The binder covers a patch of the target where a strand runs through a short loop into a helix, with another helix and loop nearby. The target is a uL30 family ribosomal protein from a Micrarchaeota archaeon, and the binder is a 113-residue nanobody.

Target sequence: MLIAIIRVRGSIGVTHKVAETMKQLHLTRKNHCVVIEETETLKGMLQKVKDYVTWGELTEETNKKISAKGKQPYRLNPPKGGFKGSIKQPYPKGALGNRKEKINDLVNRML

Starting nanobody: DVQLQASGGGSVQAGGSLRLSCVASQNISSYLQAGWYRQVPGSQRERVALILFGEVEYAGSVEGRFTISRDNAKNSIYLQMNNLKPEDSAVYYCRAGNLVHYWGQGTQVTVSS

Numbering is sequential along each chain and follows no antibody scheme. All structures and changes in binding described here are computed, not measured. Each variant is made from, and compared with, the best design so far, called the template. Edits are always to the binder.

The first variant combines p.Leu52Lys in CDR2 with p.Asn98Arg in CDR3. Leu52 rests on target Ile36 and Thr39, while Asn98 touches target Val35 and hydrogen bonds to Asn63, Ser67, Gln72 and Tyr74. With this pair, predicted binding gets worse. The variant cannot be placed reliably, so its contacts are unknown. Long, charged side chains may suit neither a greasy surface nor a close hydrogen-bond network.

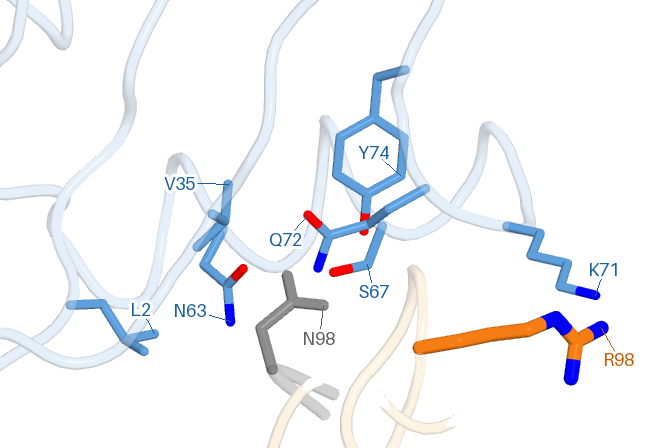
The p.Asn98Arg edit, laid onto the earlier pose near target Asn63, Ser67, Gln72 and Tyr74, with the old side chain gray, the new one orange and target residues blue. Only one of the repeated predictions is pictured each time, with dashes for its possible hydrogen bonds; only those that persist from model to model count as bonds in the text.

The next variant carries p.Leu32Phe in CDR1 and p.Phe53Tyr in CDR2. Leu32 lies against target His26, Val34 and Ile36, and Phe53 against Gln24, Leu25, Ile36 and Met45. The prediction is weakened binding relative to the template. No dependable pose emerges, though added bulk and a hydroxyl could both be awkward on this largely nonpolar surface.

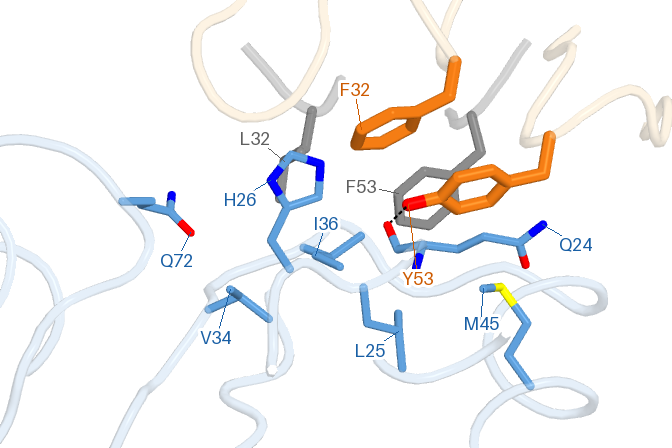
The p.Phe53Tyr and p.Leu32Phe edits near target Leu25, His26, Ile36 and Met45.

The edits p.Phe53Asn, p.Arg95Tyr and p.Asn98Tyr replace that same phenylalanine, the CDR3 arginine that forms a salt bridge with target Glu37, and the hydrogen-bonding asparagine. Here the edits lower predicted binding. The pose is again uncertain. Tyrosine cannot supply arginine's charge, but the other edits could matter as much.

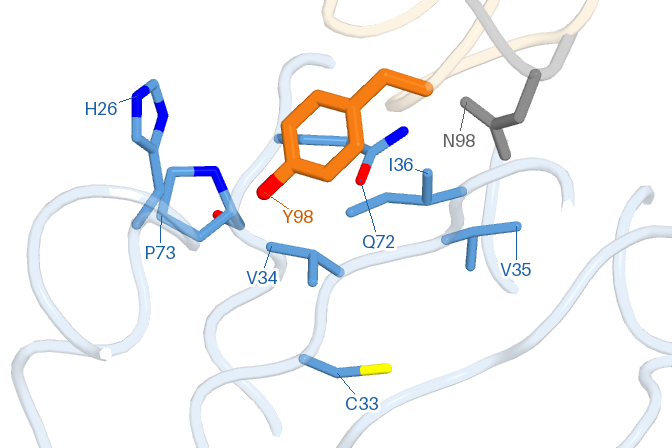
The p.Asn98Tyr edit, laid onto the earlier pose near target Val34, Val35, Ile36 and Gln72.

Another variant applies p.Leu32Ile and p.Phe53Met to the residues that share target Ile36. These render the binder less potent at binding in the model. There is no trustworthy pose to explain why, but staying hydrophobic is apparently not enough.

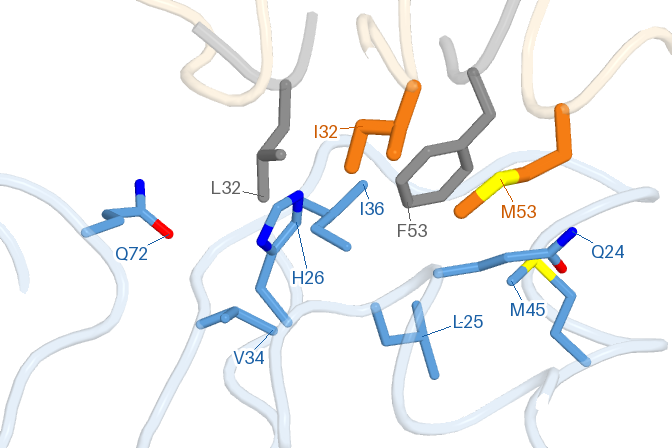
The p.Phe53Met and p.Leu32Ile edits near target Leu25, Val34, Ile36 and Met45.

The pair p.Leu52Phe and p.Phe53Leu exchanges the CDR2 neighbors that cover target Ile36 and Thr39 and the Leu25 and Met45 patch. Once the exchange is made, the predicted interaction is strengthened, and this variant becomes the template. Phe52 reaches from target Ile36 to Thr41, Leu42 and Met45, while Leu53 keeps only Met45. The ring seems better placed at 52, where it can span strand and helix, although the edits are not tested separately.

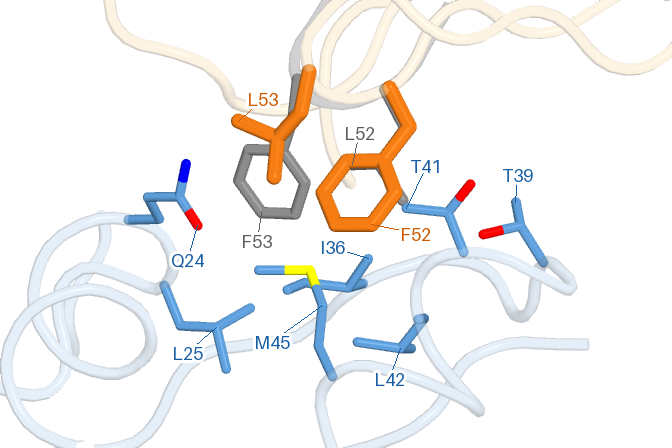
The p.Leu52Phe and p.Phe53Leu edits with target Ile36, Thr41, Leu42 and Met45.

In CDR3, p.Gly97Asn adds a side chain where there is no steady contact, and p.Val100Ser replaces one that grazes target Asn63, Lys64 and Ser67. With both in place, the target is predicted to be engaged better than by the template, and both are carried forward. Asn97 settles against target Ile36 and Gln72, Ser100 makes no lasting contact, and binder Asn98 gains a hydrogen bond to target Ser67. Filling the space beside the strand is a plausible reason.

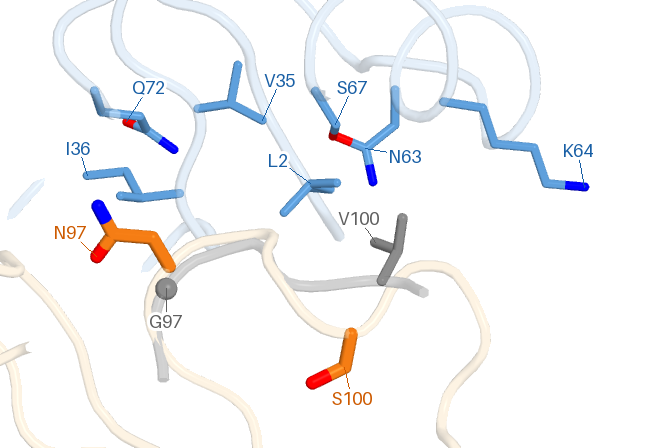
The p.Gly97Asn and p.Val100Ser edits with target Val35, Ile36, Ser67 and Gln72.

Further along CDR3, p.Ser100Gly removes that free serine and p.His101Phe replaces a histidine resting on target Lys64. For this pair, modelled binding gets worse. Phe101 still meets Lys64, but binder Asn97 leaves target Ile36 and Gln72, and binder Asn98 stops packing against target Asn63. The loop may have shifted away from its supports.

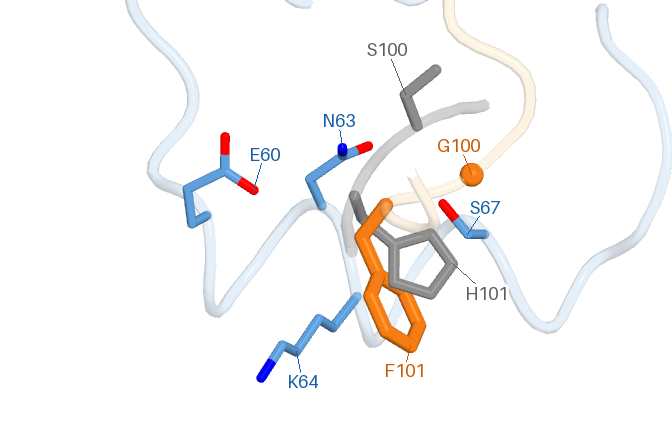
The p.His101Phe and p.Ser100Gly edits near target Asn63, Lys64 and Ser67.

In CDR2, p.Leu53Asn replaces a contact with target Met45, and p.Glu55Asn changes a residue that only brushes target Thr41. The predicted call is greatly weakened binding. Asn53 turns to hydrogen bond with the backbone of target Gln24, and Asn55 stays marginal. Binder Arg95 loses its salt bridge to target Glu37, which may cost more than the new bond returns.

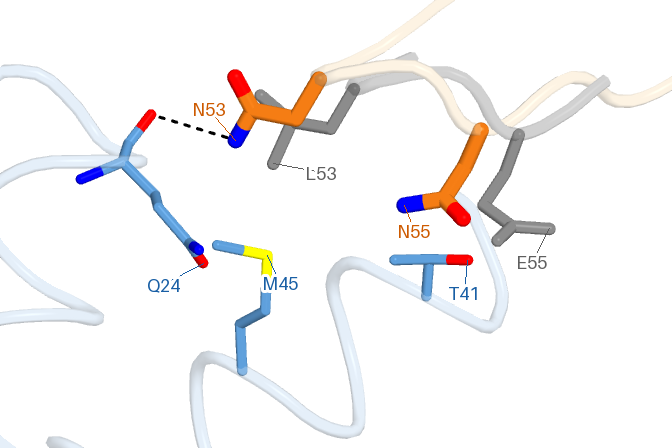
The p.Leu53Asn and p.Glu55Asn edits with target Gln24, Thr41 and Met45.

The next variant joins p.Leu53Asn and p.His101Phe, at the contacts with target Met45 and Lys64, to p.Leu99Asp, at a CDR3 residue with no steady partner. Here the edits sharply lower predicted binding. Asn53 hardly reaches the target, Asp99 finds no partner, and Phe101 stays on Lys64. Binder Asn97 again leaves target Ile36 and Gln72, suggesting a looser hold by both loops.

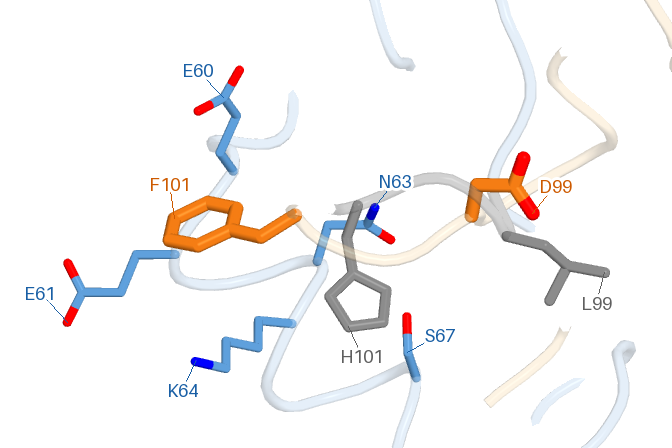
The p.His101Phe and p.Leu99Asp edits near target Glu60, Asn63, Lys64 and Ser67.

The edit p.Ser30Gly, at a CDR1 residue skimming target His26, comes with p.His101Phe at the Lys64 contact. They render the binder about as potent as before in the prediction, and the template stays. Gly30 remains peripheral, Phe101 moves to target Glu60, and binder Glu57 loses its bond to the backbone of target Glu40. The ring probably gains little among these charged residues.

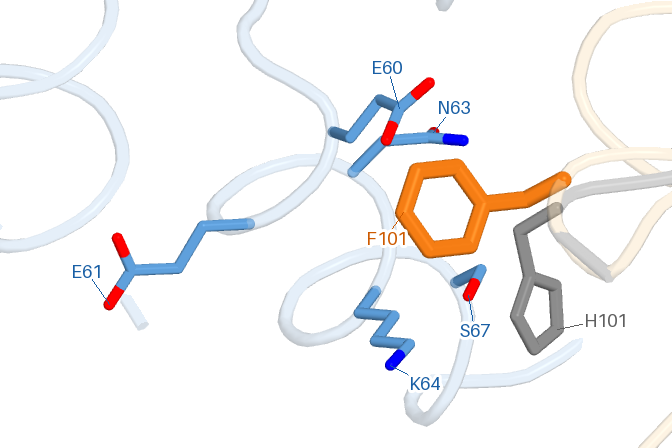
The p.His101Phe edit near target Glu60, Asn63 and Lys64.

The edits p.Phe52Ser and p.Asn98Gln alter the ring spanning target Ile36 to Met45 and the asparagine bonded to target Asn63, Ser67, Gln72 and Tyr74. Once they are made, the modelled interaction is undermined. Ser52 scarcely reaches target Thr39, and Gln98 holds only target Gln72, bonding to its backbone. Binder Arg47 and Glu57 also lose their bonds to the target backbone. Either the uncovered hydrophobic patch or the broken polar network could be responsible.

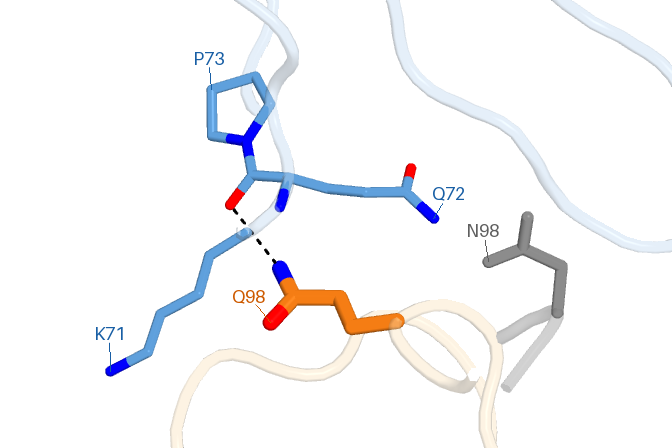
The p.Asn98Gln edit near target Lys71, Gln72 and Pro73, with the old binder laid onto the new pose.

Next, p.Glu55Arg reverses a charge at the fringe of target Thr41, and p.Asn97Ser shortens the residue lying on target Ile36 and Gln72. With these in place, the target is expected to be engaged worse than by the template. Arg55 now rests on Thr41, but Ser97 only grazes target Val35 and Gln72. Serine may be too short to brace CDR3 against the strand.

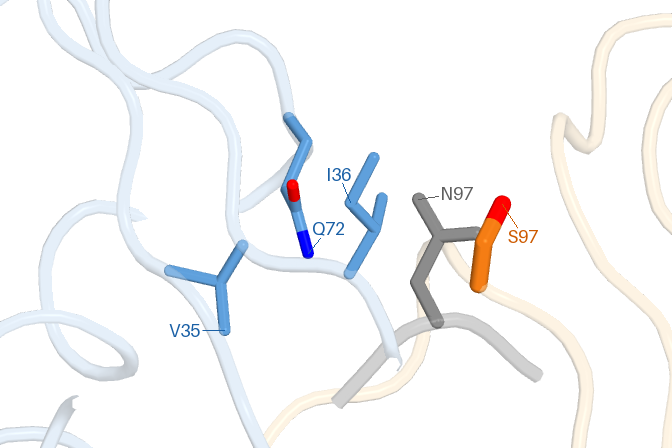
The p.Asn97Ser edit with target Val35, Ile36 and Gln72.

The edit p.Leu32Met changes a contact with target Leu25, His26 and Ile36, while p.Phe52Leu restores the starting residue in place of the ring between strand and helix. In this case, predicted binding gets much worse. Met32 keeps its predecessor's partners and adds target Val34. Leu52 covers much of the same ground but misses target Met45, and binder Asn97 comes away from the target. This fits a preference for a large ring at 52, though methionine may share the blame.

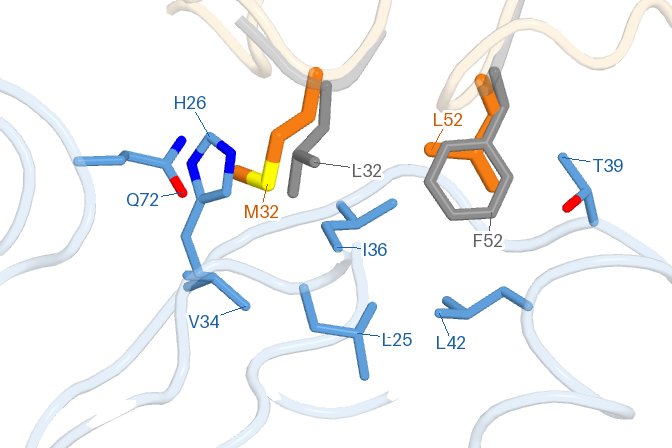
The p.Phe52Leu and p.Leu32Met edits with target Leu25, Val34, Ile36 and Leu42.

Another variant groups p.Leu53Asn, at the target Met45 contact, with p.Leu99Asp and p.Ser100Gly, at positions lacking steady partners. The computed verdict is weaker binding than the template's. Asn53 stays on Met45 and Gly100 brushes target Gln72. Asp99 forms a salt bridge with target Lys71 and a backbone-to-backbone hydrogen bond with Gln72. Binder Asn97 loses its hold on the target, however, which may outweigh those gains.

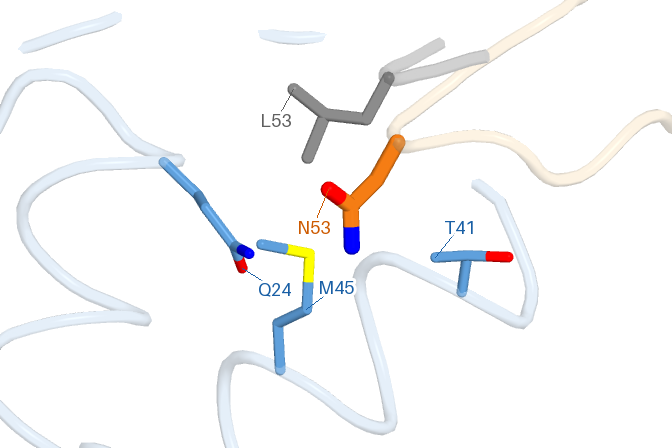
The p.Leu53Asn edit with target Gln24, Thr41 and Met45.

The CDR1 edit p.Tyr31Phe, at a residue just touching target Lys71, is combined with p.Leu99Asp at the unengaged leucine and p.His101Phe at the target Lys64 contact. Here the edits raise predicted binding, and all three enter the template. Phe31 has no steady contact, Asp99 lies against Lys71 and pairs its backbone with that of target Gln72, and Phe101 moves onto target Leu2, Val35 and Ile36. Binder Asp1 also gains a salt bridge to Lys71. CDR3 appears to resettle with its ring on a nonpolar surface. The same CDR3 edits fare badly alongside p.Leu53Asn, so their effect seems to depend on context.

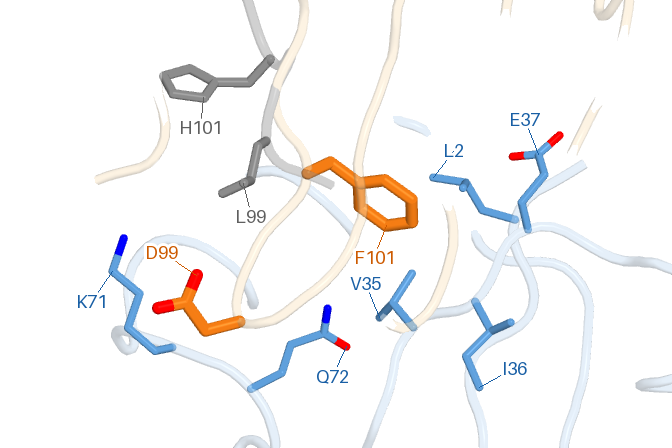
The p.His101Phe and p.Leu99Asp edits with target Leu2, Val35, Ile36, Lys71 and Gln72, with the old binder laid onto the new pose.

On this template, p.Leu53Asn and p.Ser100Gly replace the leucine on target Met45 and a serine now skimming target Lys71 and Gln72. They render the binder neither more nor less potent in the model, and are not kept. Asn53 still meets Met45, and Gly100 remains marginal. Binder Asp99 gains a salt bridge to Lys71 as binder Tyr102 loses a hydrogen bond to it, which may be an even trade.

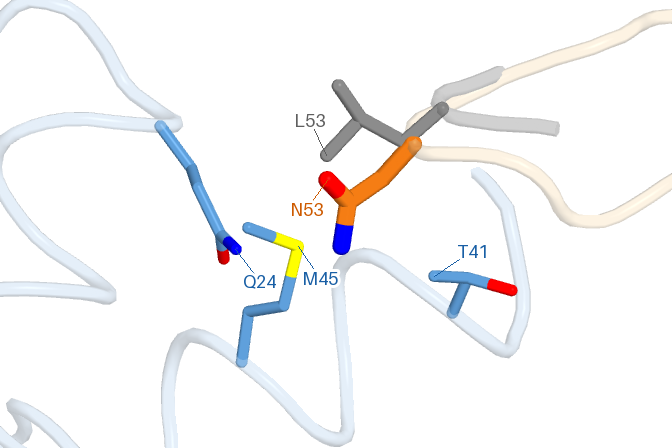
The p.Leu53Asn edit on the updated template, near target Gln24, Thr41 and Met45.

The edit p.Asn97Gln lengthens a side chain that now hydrogen bonds to target Gln72 and the Val35 backbone, while p.Ser100Thr enlarges the serine near target Lys71. Once both are made, the predicted interaction is badly undermined. Gln97 keeps the Val35 bond but loses Gln72, and Thr100 has no steady contact. Binder Asp1 and Tyr102 release Lys71, and binder Phe101 slips off target Ile36. Asparagine's length may be what lets the loop seat properly.

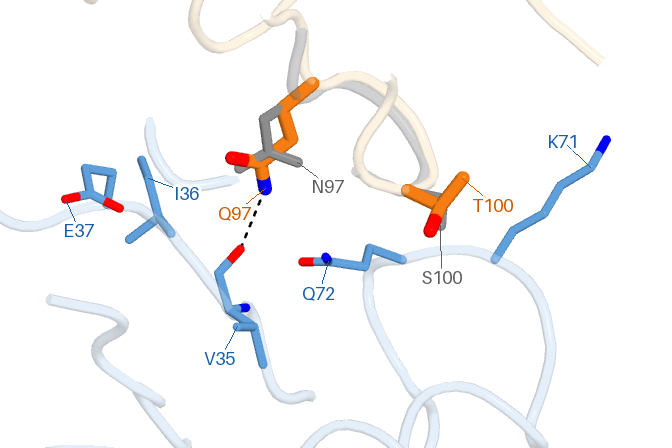
The p.Asn97Gln and p.Ser100Thr edits with target Val35, Ile36, Lys71 and Gln72.

The next set is p.Leu50Tyr, p.Glu57Arg and p.Arg95Lys. Leu50 in CDR2 rests on target Glu37, Arg95 forms a salt bridge with it, and Glu57, also in CDR2, lies along target Thr39 and Glu40, bonding to the Glu40 backbone. With these edits in place, the target is predicted to be engaged far worse than by the template. Lys95 keeps the salt bridge, but Tyr50 shifts to Thr39 and Arg57 hardly meets Glu40. Arginine's side chain cannot accept a backbone hydrogen bond as glutamate's can, which may contribute despite its complementary charge.

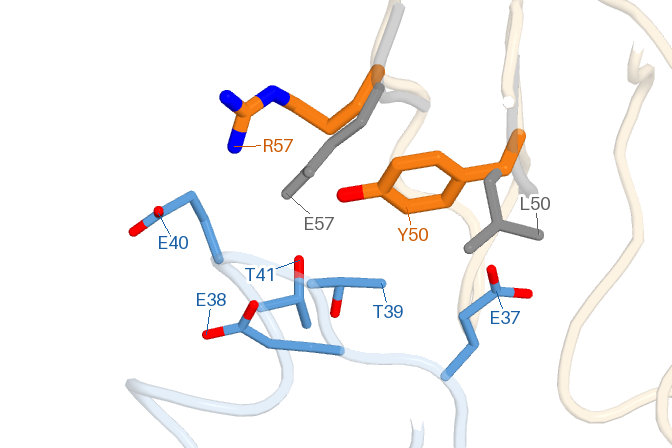
The p.Glu57Arg and p.Leu50Tyr edits with target Glu37, Thr39 and Glu40.

The pair p.Ser30Gly and p.Glu55Asn changes a residue with no steady contact and another that just brushes target Thr41. For these edits, predicted binding gets much worse. Gly30 grazes target His26 and Asn55 remains marginal, yet the binder loses the salt bridges from Asp1 to target Lys71 and from Arg95 to target Glu37, along with the Asn97 bond to target Gln72. Contacts at the edited positions do not explain these distant losses.

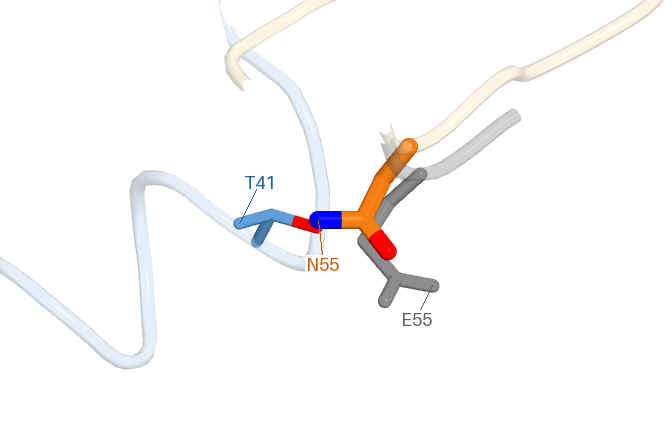
The p.Glu55Asn edit beside target Thr41.

The best design overall carries p.Tyr31Phe, p.Leu52Phe, p.Phe53Leu, p.Gly97Asn, p.Leu99Asp, p.Val100Ser and p.His101Phe. It is predicted to bind far better than the starting nanobody, and its interface is modelled with confidence.

Final nanobody: DVQLQASGGGSVQAGGSLRLSCVASQNISSFLQAGWYRQVPGSQRERVALIFLGEVEYAGSVEGRFTISRDNAKNSIYLQMNNLKPEDSAVYYCRANNDSFYWGQGTQVTVSS

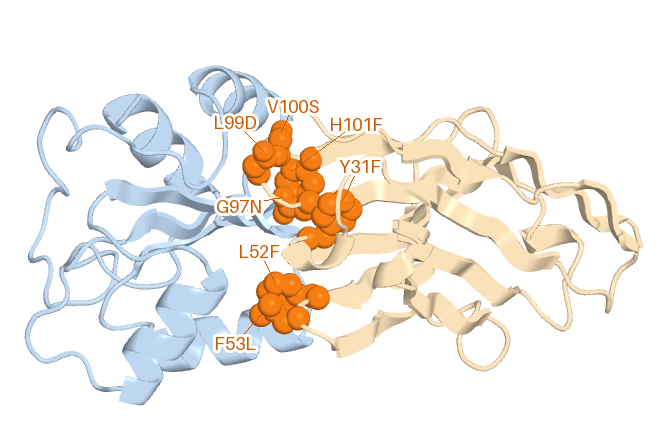
The whole final complex, with the target pale blue, the binder pale orange and side chains that differ from the start shown as orange spheres.

The predictions favor a binder that covers the target's hydrophobic strand from both sides. Phenylalanine at binder position 52 spans target Ile36, Leu42 and Met45, phenylalanine at 101 covers target Leu2, Val35 and Ile36, and binder Leu32 and Gln33 also rest on Ile36. Position 53 is less clear: leucine is retained, but asparagine is tolerated in the final setting alongside glycine at 100.

Around this core, the favored design meets target Glu37 with binder Arg47 and Arg95, and bonds to the target backbone through binder Gln33, Arg47 and Glu57. It has a short amide at 97 to link target Val35 and Gln72, and surrounds target Lys71 with binder Asp1, Asp99 and Tyr102. Since edits always come in groups, these preferences are inferences. The predictions argue against smaller or charged residues at 52, a shorter or longer side chain at 97, and replacing binder Leu32, Glu57 or Arg95. Binder Glu55 is also best left alone despite its slight contact, as every variant that changes it is predicted to bind less well.